The target was a MaoC-like domain-containing protein from Pseudomonadota. Its site was a patch of β-strands and flanking loops, and the binder was a 124-residue nanobody.

Target sequence: MDTRYLDDLQPGERFCTGGVTLTEAEIIDFAWRYDPQPFHLDTGAAEQSPYGGLIASGFQSLALCFRLFIQTGVLAQSSLGSPGIDELRWLAPVRPGDTLHCEVEVLETRPSSSKPDRGIARLRYAALNQRGETVMTFVIAHLLRRRMG

Starting nanobody: QVQLQESGGGLVQAGGSLRLSCTTSGFDRYGSAMSWFRQAPGEEREFVGAIFWSSGSTDYADSVKGRFTISRDNAKNTFYLQMNSLKTEDTAVYYCAKAKVGYISKKAESYAYWGQGTQVTVSS

Computed backbone of the complex, before any changes:
């Protein structure tokens, strides 16, 4: 895939990813490891919860949305990490059988004042389900290499 | 293999309307963004607008906002450019384009797949 370096990104550019369907088994496995709340791992308890059925952990949806973007290769050789995630909102439940994809927008790019070989790209992520509903949004400030030259 | 084919171009009077179609094949629904570009004689290709296939979300160049609308029909593998309130400066060859990944950019060099183009001529 074509790596985008800092210099290759402009504010307003947008990406979308392929989709992935979440299975009940994956939801339960993630919850058992990382988020063992009853409505994420126990179908009977989940049915009696305000959600009316099993839902994925919000942290699973976050990791999956990011994985989908990473798999595009856009940041494959330029990424140097990130200091964090801003403005994370879980807007709707994600259920077994839902298919998620991600849309990403470049909000801002700026070179590092102290390290001329890199800078920051702020990217806004939206995860959408198969009905086009936004289920989660967040912003990452990505540290990216500049093109050598 | 991704293939793109435009249709619907022609001659139209200023103030009129025209609808272009781009029939597509060989692409993944969840990784697709489709764009329209245009090129007047002696000029570089200019971004017109784009759509993310899954969500239907659109972007437009400032010069066409409010006059042009992009839509798609998933069942027919077709996306459209509805052009209203046409001006003589809209005269160009119109192309549909797709990047290898779902990507919307105003830069033509970011796109890997192009149609053959369809001429739109707006007479005064």
């Amino acid at each position: 895939m074509d790596t985008r370096y800092l210099d290759d990104l402009q504010p307003g550019e947008r990406f979308c990813t392929g989709g992935v369907t979440l299975t009940e088994a994956e939801i339960i496995d993630f919850a058992w490891r990382y988020d063992p709340q009853p409505f994420h791992l126990d179908t009977g308890a989940a049915e009696q919860s305000p959600y009316g059925g099993l839902i994925a952990s919000g942290f699973q949806s976050l990791a999956l949305c990011f994985r989908l973007f990473i798999q595009t290769g856009v940041l494959a050789q330029s990424s140097l990490g990130s200091p964090g995630i801003d403005e994370l909102r879980w807007l709707a439940p994600v259920r077994p059988g839902d298919t998620l994809h991600c849309e990403v927008e470049v909000l801002e790019t700026r070179p590092s004042s102290s390290k001329p070989d890199r800078g920051i790209a702020r990217l806004r992520y939206a995860a959408l389900n198969q009905r086009g509903e936004t289920v989660m949004t967040f912003v990452i400030a990505h540290l990216l290499r500049r093109r050598m030259g | 293999q991704v293939q793109l084919q435009e249709s619907g171009g022609g001659l139209v009077q200023a103030g009129g309307s025209l609808r272009l179609s781009c029939t597509t094949s060989g692409f993944d629904r969840y990784g697709s963004a489709m764009s329209w570009f245009r090129q007047a004689p002696g000029e570089e290709r200019e971004f017109v607008g784009a759509i993310f296939w899954s969500s239907g979300s659109t972007d437009y160049a400032d010069s066409v906002k409010g006059r042009f609308t992009i839509s798609r029909d998933n069942a027919k593998n077709t996306f459209y450019l509805q052009m209203n309130s046409l001006k003589t400066e809209d005269t160009a060859v119109y192309y549909c384009a797709k990047a290898k990944v779902g990507y919307i950019s105003k830069k033509a060099e970011s796109y890997a797949y192009w149609g053959q183009g369809t001429q739109v001529t707006v007479s005064s």

All structures and outcomes here were computed rather than measured, and real binding may differ. Numbering is sequential along each chain, with no antibody scheme.

In the starting design, the first lead, CDR3 ran alongside the target strand from Glu13 to Cys16. CDR2 met the same strand and nearby target His101 and Glu103, while CDR1 reached the target loop around Gly18.

## Round 1: G102F

Gly102 in CDR3 shared a backbone hydrogen bond with target Cys16. Mutating it to phenylalanine was predicted to weaken binding severely. The nanobody could no longer be placed reliably, perhaps because the closely paired backbones left no room for a ring.

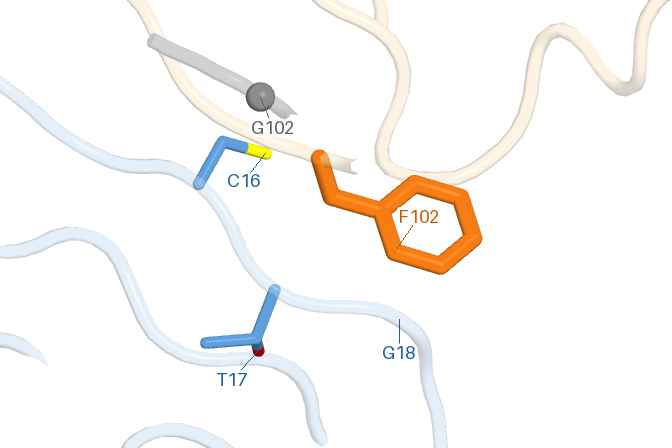
G102F beside target Cys16, Thr17 and Gly18, with the old residue in gray, the new one in orange and the target in blue. The close-ups each come from a single predicted structure, whose polar contacts are dashed; the text counts only contacts that most of the models share.

## Round 2: G31Q

Gly31 in CDR1, which grazed target Cys16, Thr17 and Gly18, became glutamine. Predicted affinity decreased sharply, and no dependable binding arrangement emerged. A long side chain may have crowded the target loop.

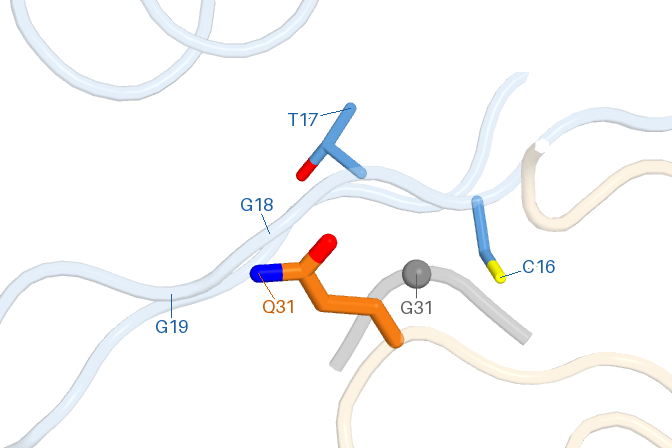
G31Q with target Cys16 through Gly19.

## Round 3: G31V

The same glycine, at the edge of target Cys16 to Gly18, was changed to the compact, nonpolar valine. This was expected to hurt greatly, and the nanobody's position was again uncertain. Two such different replacements faring alike suggested a need for glycine's small size or backbone freedom.

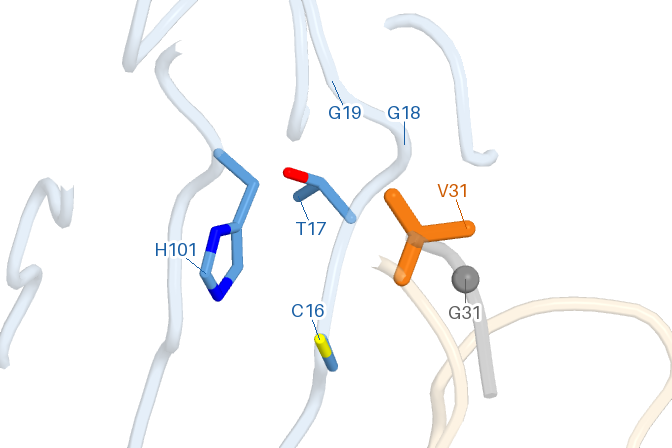
G31V near target Cys16 through Gly19 and His101.

## Round 4: K107R

Lys107 in CDR3 rested against target Gln10. Its mutation to arginine was predicted to boost binding, and this variant became the current lead.

Arg107 kept that contact, hydrogen-bonded to the backbone of target Asp8 and formed a salt bridge with target Glu13. Elsewhere, binder Val101 lost contact with target Met1, and binder Tyr103 with target Arg4. Arginine's broad guanidinium group can span several partners, which may have helped in this version of the loop.

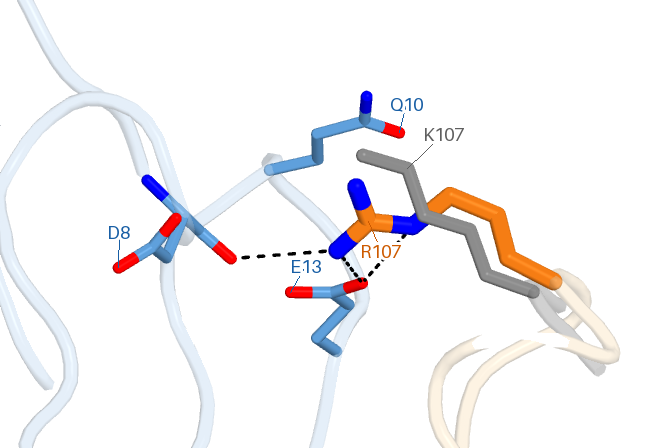
K107R with target Asp8, Gln10 and Glu13.

## Round 5: Y30H

Tyr30 in CDR1 lay across target Gly18, Gly19 and His101. Histidine in its place was predicted to diminish binding relative to the current lead. His30 made no lasting contact, and its smaller, more polar ring was probably less suited to the exposed backbone of these glycines.

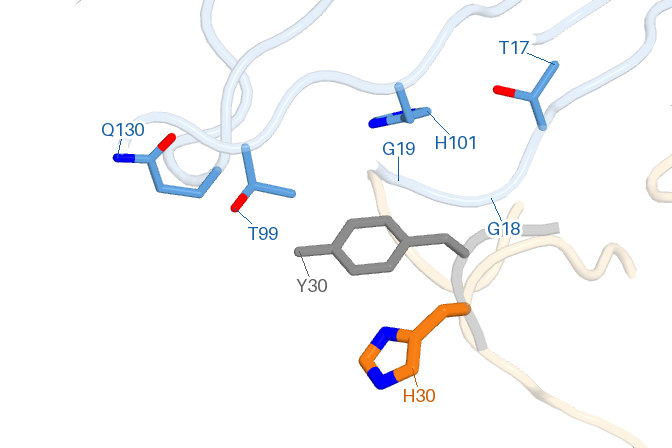
Y30H with target Gly18, Gly19, Thr99 and His101.

## Round 6: V101I

Val101 in CDR3, only just within reach of target Phe15, Thr72 and Val74, became isoleucine. Predicted affinity increased greatly, and the mutation joined K107R in the current lead. Ile101 settled against target Asp2 and Phe15. The extra carbon probably closed a gap beside the aromatic ring while preserving valine's β-branched shape.

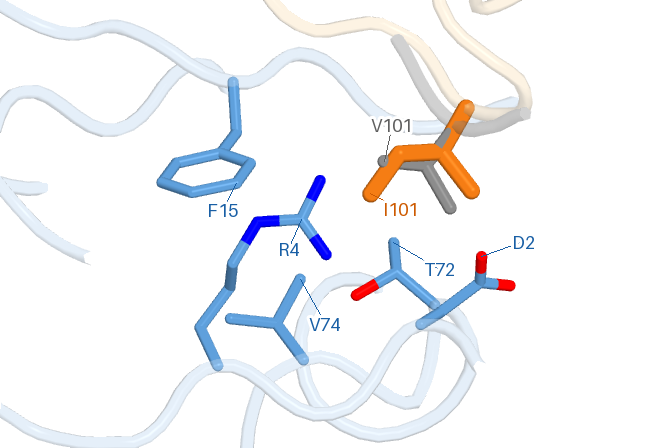
V101I among target Asp2, Phe15, Thr72 and Val74.

## Round 7: G102V

Binder Gly102, still backbone-bonded to target Cys16, was mutated to valine. The change was predicted to diminish binding drastically, and it left no reliable model of the complex. As with phenylalanine, added bulk probably obstructed the close approach of the two backbones.

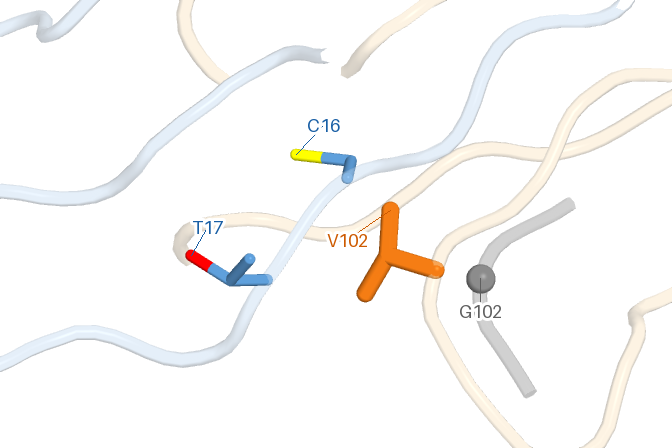
G102V beside target Cys16 and Thr17.

## Round 8: Y103L

Tyr103 in CDR3 lay against target Glu13 and Phe15 and hydrogen-bonded to the glutamate. Leucine here was predicted to strengthen binding and was carried into the current lead.

Leu103 retained only the Phe15 contact. In CDR1, however, Tyr30 now reached target Thr99, and Gly31 gained a backbone hydrogen bond with target Thr17. Removing the rigid ring may have let the nanobody seat itself better, outweighing the lost hydrogen bond.

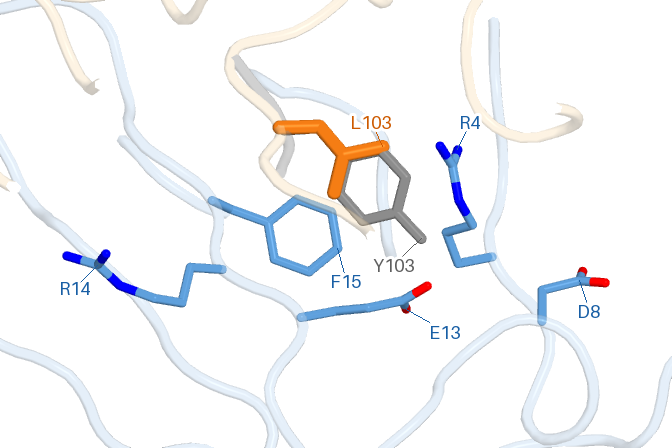
Y103L with target Glu13, Arg14 and Phe15.

## Round 9: I104T

Ile104 in CDR3 made a backbone hydrogen bond with target Arg14. With threonine substituted, predicted affinity decreased. The bond survived, so the contacts did not explain the loss, though isoleucine's nonpolar bulk might have supported the loop itself.

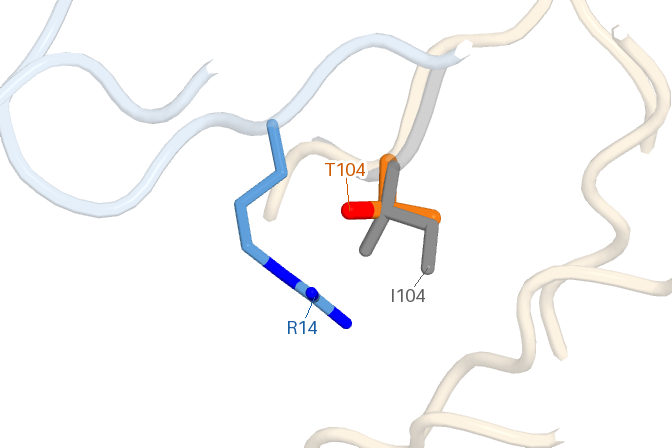
I104T beside target Arg14.

## Round 10: K100R

Lys100 in CDR3 had no persistent partner on the target. Exchanging it for arginine left predicted affinity about the same, and the current lead stood. Arg100 merely brushed target Asp2, apparently too loosely to matter.

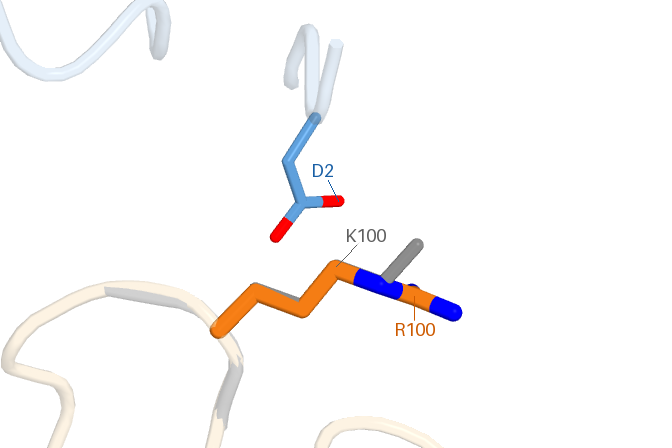
K100R near target Asp2.

## Round 11: S110R

Ser110 in CDR3, in marginal contact with target Arg4 and Glu13, became arginine. This was expected neither to help nor to hurt, and it was not kept.

Arg110 leaned on target Asp8, hydrogen-bonded to its backbone and formed a salt bridge with target Glu13, but it also came close to the positive target Arg4. Repulsion and the cost of shedding water may have cancelled the gains.

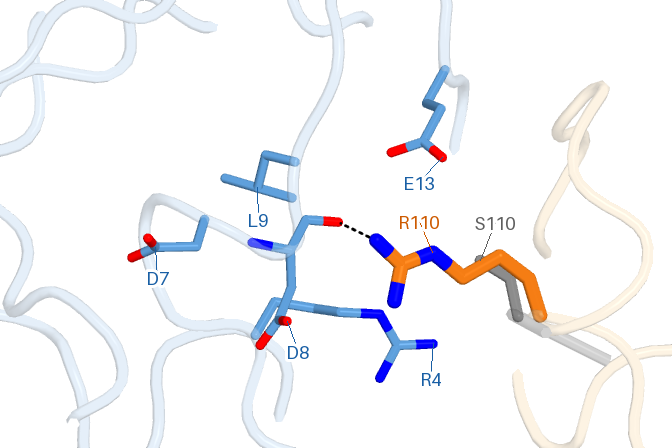
S110R with target Arg4, Asp8 and Glu13.

## Round 12: S54T

Ser54 in CDR2 only skimmed target His101 in the current lead. Mutation to threonine made little difference to predicted binding, so serine stayed. Thr54 sat more firmly against the histidine, but binder Tyr30 lost target Thr99 and His101, and binder Gly31 lost its bond to target Thr17. One set of contacts seemed to have been traded for another.

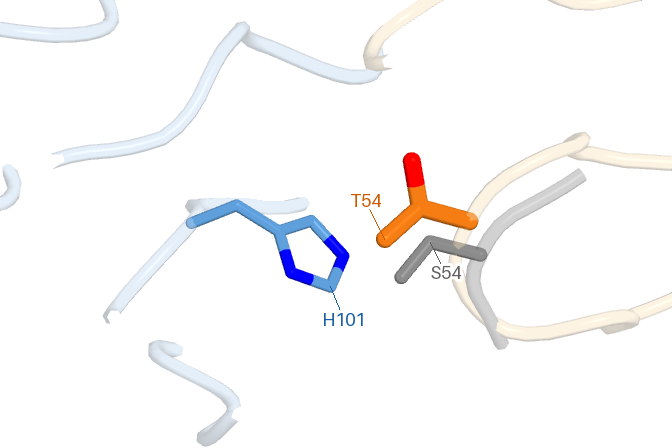
S54T beside target His101.

## Round 13: L103R

Binder Leu103, resting on target Phe15, was changed to arginine. Predicted affinity held roughly steady, and leucine was retained. Arg103 still touched Phe15, adding a salt bridge to target Glu13 and a hydrogen bond to the backbone of target Asp8. Its flexible hydrocarbon stem probably stood in for leucine, while the polar bonds offered little over those with water.

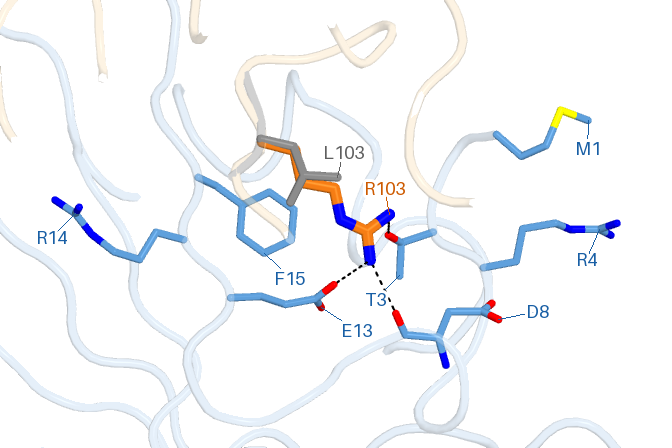
L103R with target Asp8, Glu13 and Phe15.

## Round 14: Y30F

Binder Tyr30 now covered target Gly18, Gly19, Thr99 and His101. Removing its hydroxyl left predicted binding essentially unchanged, and the mutation was not adopted.

Phe30 only grazed target Gly18, and the bond between binder Gly31 and target Thr17 disappeared, so the contacts did not account for the result. Taken with Y30H, it suggested that a large, fairly nonpolar ring mattered more than the hydroxyl.

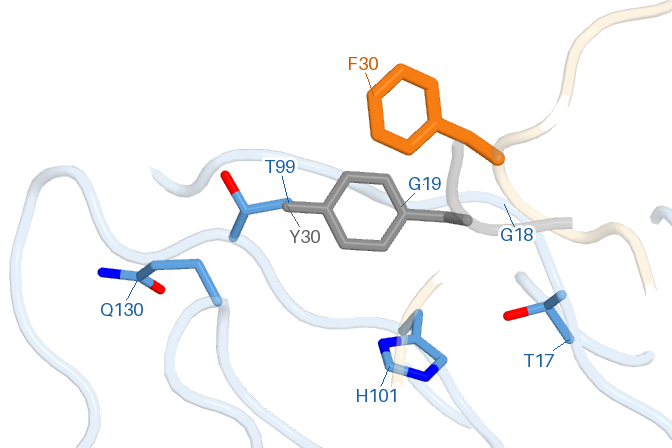
Y30F with target Thr17, Gly18, Gly19, Thr99 and His101.

## Round 15: K100H

Binder Lys100, still without a stable target contact, became histidine. No appreciable change in affinity was predicted, and lysine remained. His100 made only a glancing approach to target Asp2, consistent with a position peripheral to the interface.

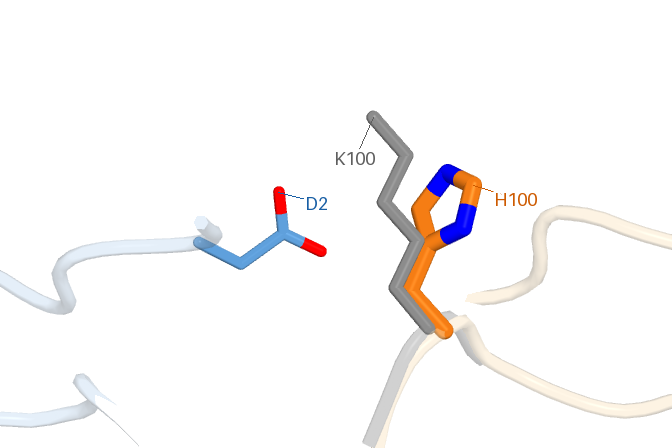
K100H near target Asp2.

## Round 16: R107S

Binder Arg107 engaged target Gln10, Glu13 and the Asp8 backbone. Shortening it to serine left predicted affinity about level, and the current lead kept arginine.

Ser107 had no sustained target contact, but binder Ser110 gained a hydrogen bond to target Arg4. That bond may have compensated, or the arginine may have mattered less once binder positions 101 and 103 had changed.

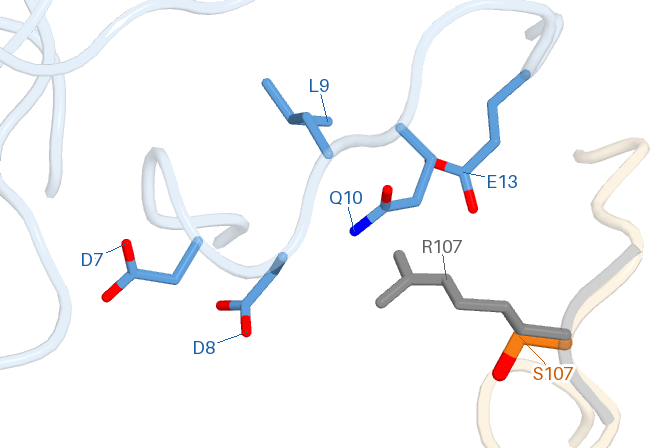
R107S with target Asp8, Gln10 and Glu13.

## Round 17: L103P

Binder Leu103, in contact with target Phe15, was mutated to proline. This was expected to hurt binding badly, and the complex could not be modelled with confidence. Proline restricts the backbone and lacks an amide hydrogen, so it probably distorted the segment where binder Gly102 and Ile104 paired with the target strand.

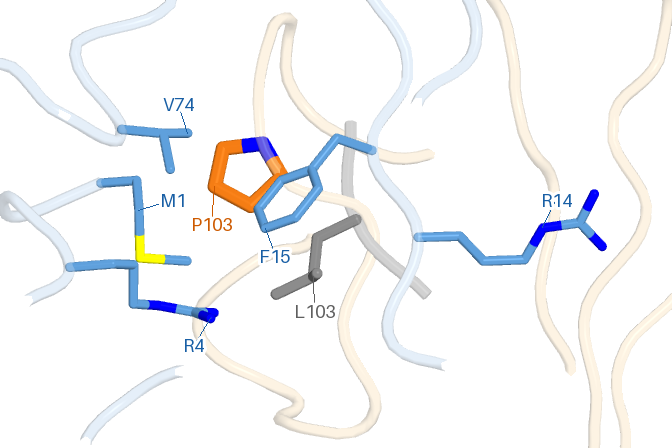
L103P near target Arg14, Phe15 and Val74.

## Round 18: F52R

Phe52 in CDR2 nestled among target Arg14, Phe15, Cys16 and Glu103. Arginine here was predicted to weaken binding severely, leaving the current lead unchanged. No trustworthy placement remained. The mutation likely removed central aromatic packing while bringing a positive charge close to target Arg14.

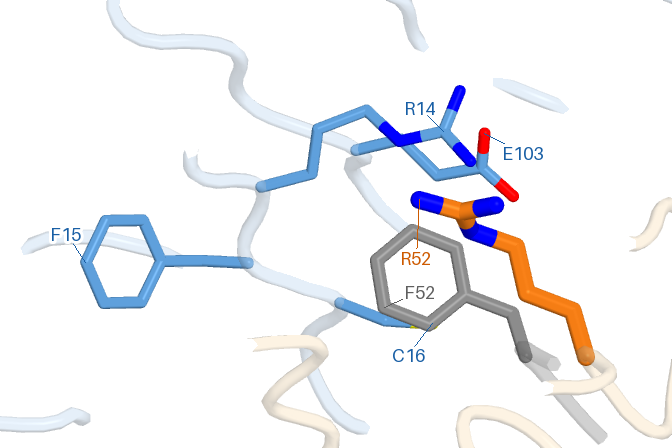
F52R among target Arg14, Phe15, Cys16 and Glu103.

## The final design and the target's preferences

The best design carried V101I, Y103L and K107R. Its predicted binding was far stronger than that of the start, and its interface was modelled with confidence.

Final sequence: QVQLQESGGGLVQAGGSLRLSCTTSGFDRYGSAMSWFRQAPGEEREFVGAIFWSSGSTDYADSVKGRFTISRDNAKNTFYLQMNSLKTEDTAVYYCAKAKIGLISKRAESYAYWGQGTQVTVSS

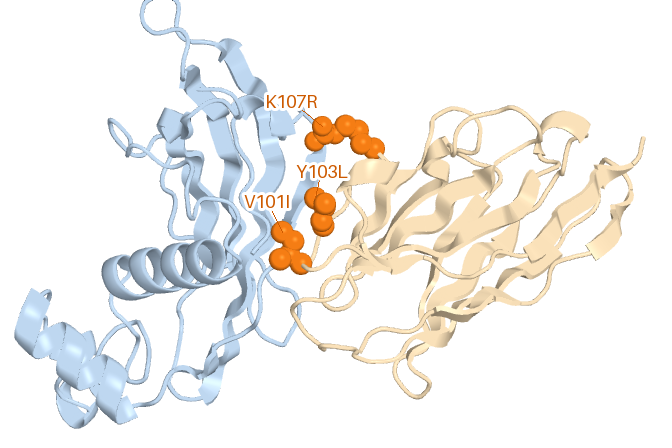
The whole final complex, with the target in pale blue, the nanobody in pale orange and the mutated side chains as orange spheres.

The predictions favored a CDR3 whose backbone paired with target Arg14 and Cys16, with glycine at binder position 102 and isoleucine over threonine at 104. Target Phe15 was best served by isoleucine at binder position 101 and a flexible, nonaromatic side chain, leucine or arginine, at 103. Arginine at binder position 107 was preferred to lysine, although serine later did about as well.

In the other binder loops, the predictions favored phenylalanine at 52, glycine at 31 and tyrosine or phenylalanine at 30. Binder Ser55 bonded to target Glu103, and binder Ser57 and Asp59 to target Arg14, but these positions were never varied.

Extra salt bridges to target Glu13 from binder positions 103 and 110 brought no predicted gain. The changes most strongly disfavored were bulk at binder Gly31 or Gly102, proline in the paired stretch of CDR3, and arginine in place of binder Phe52.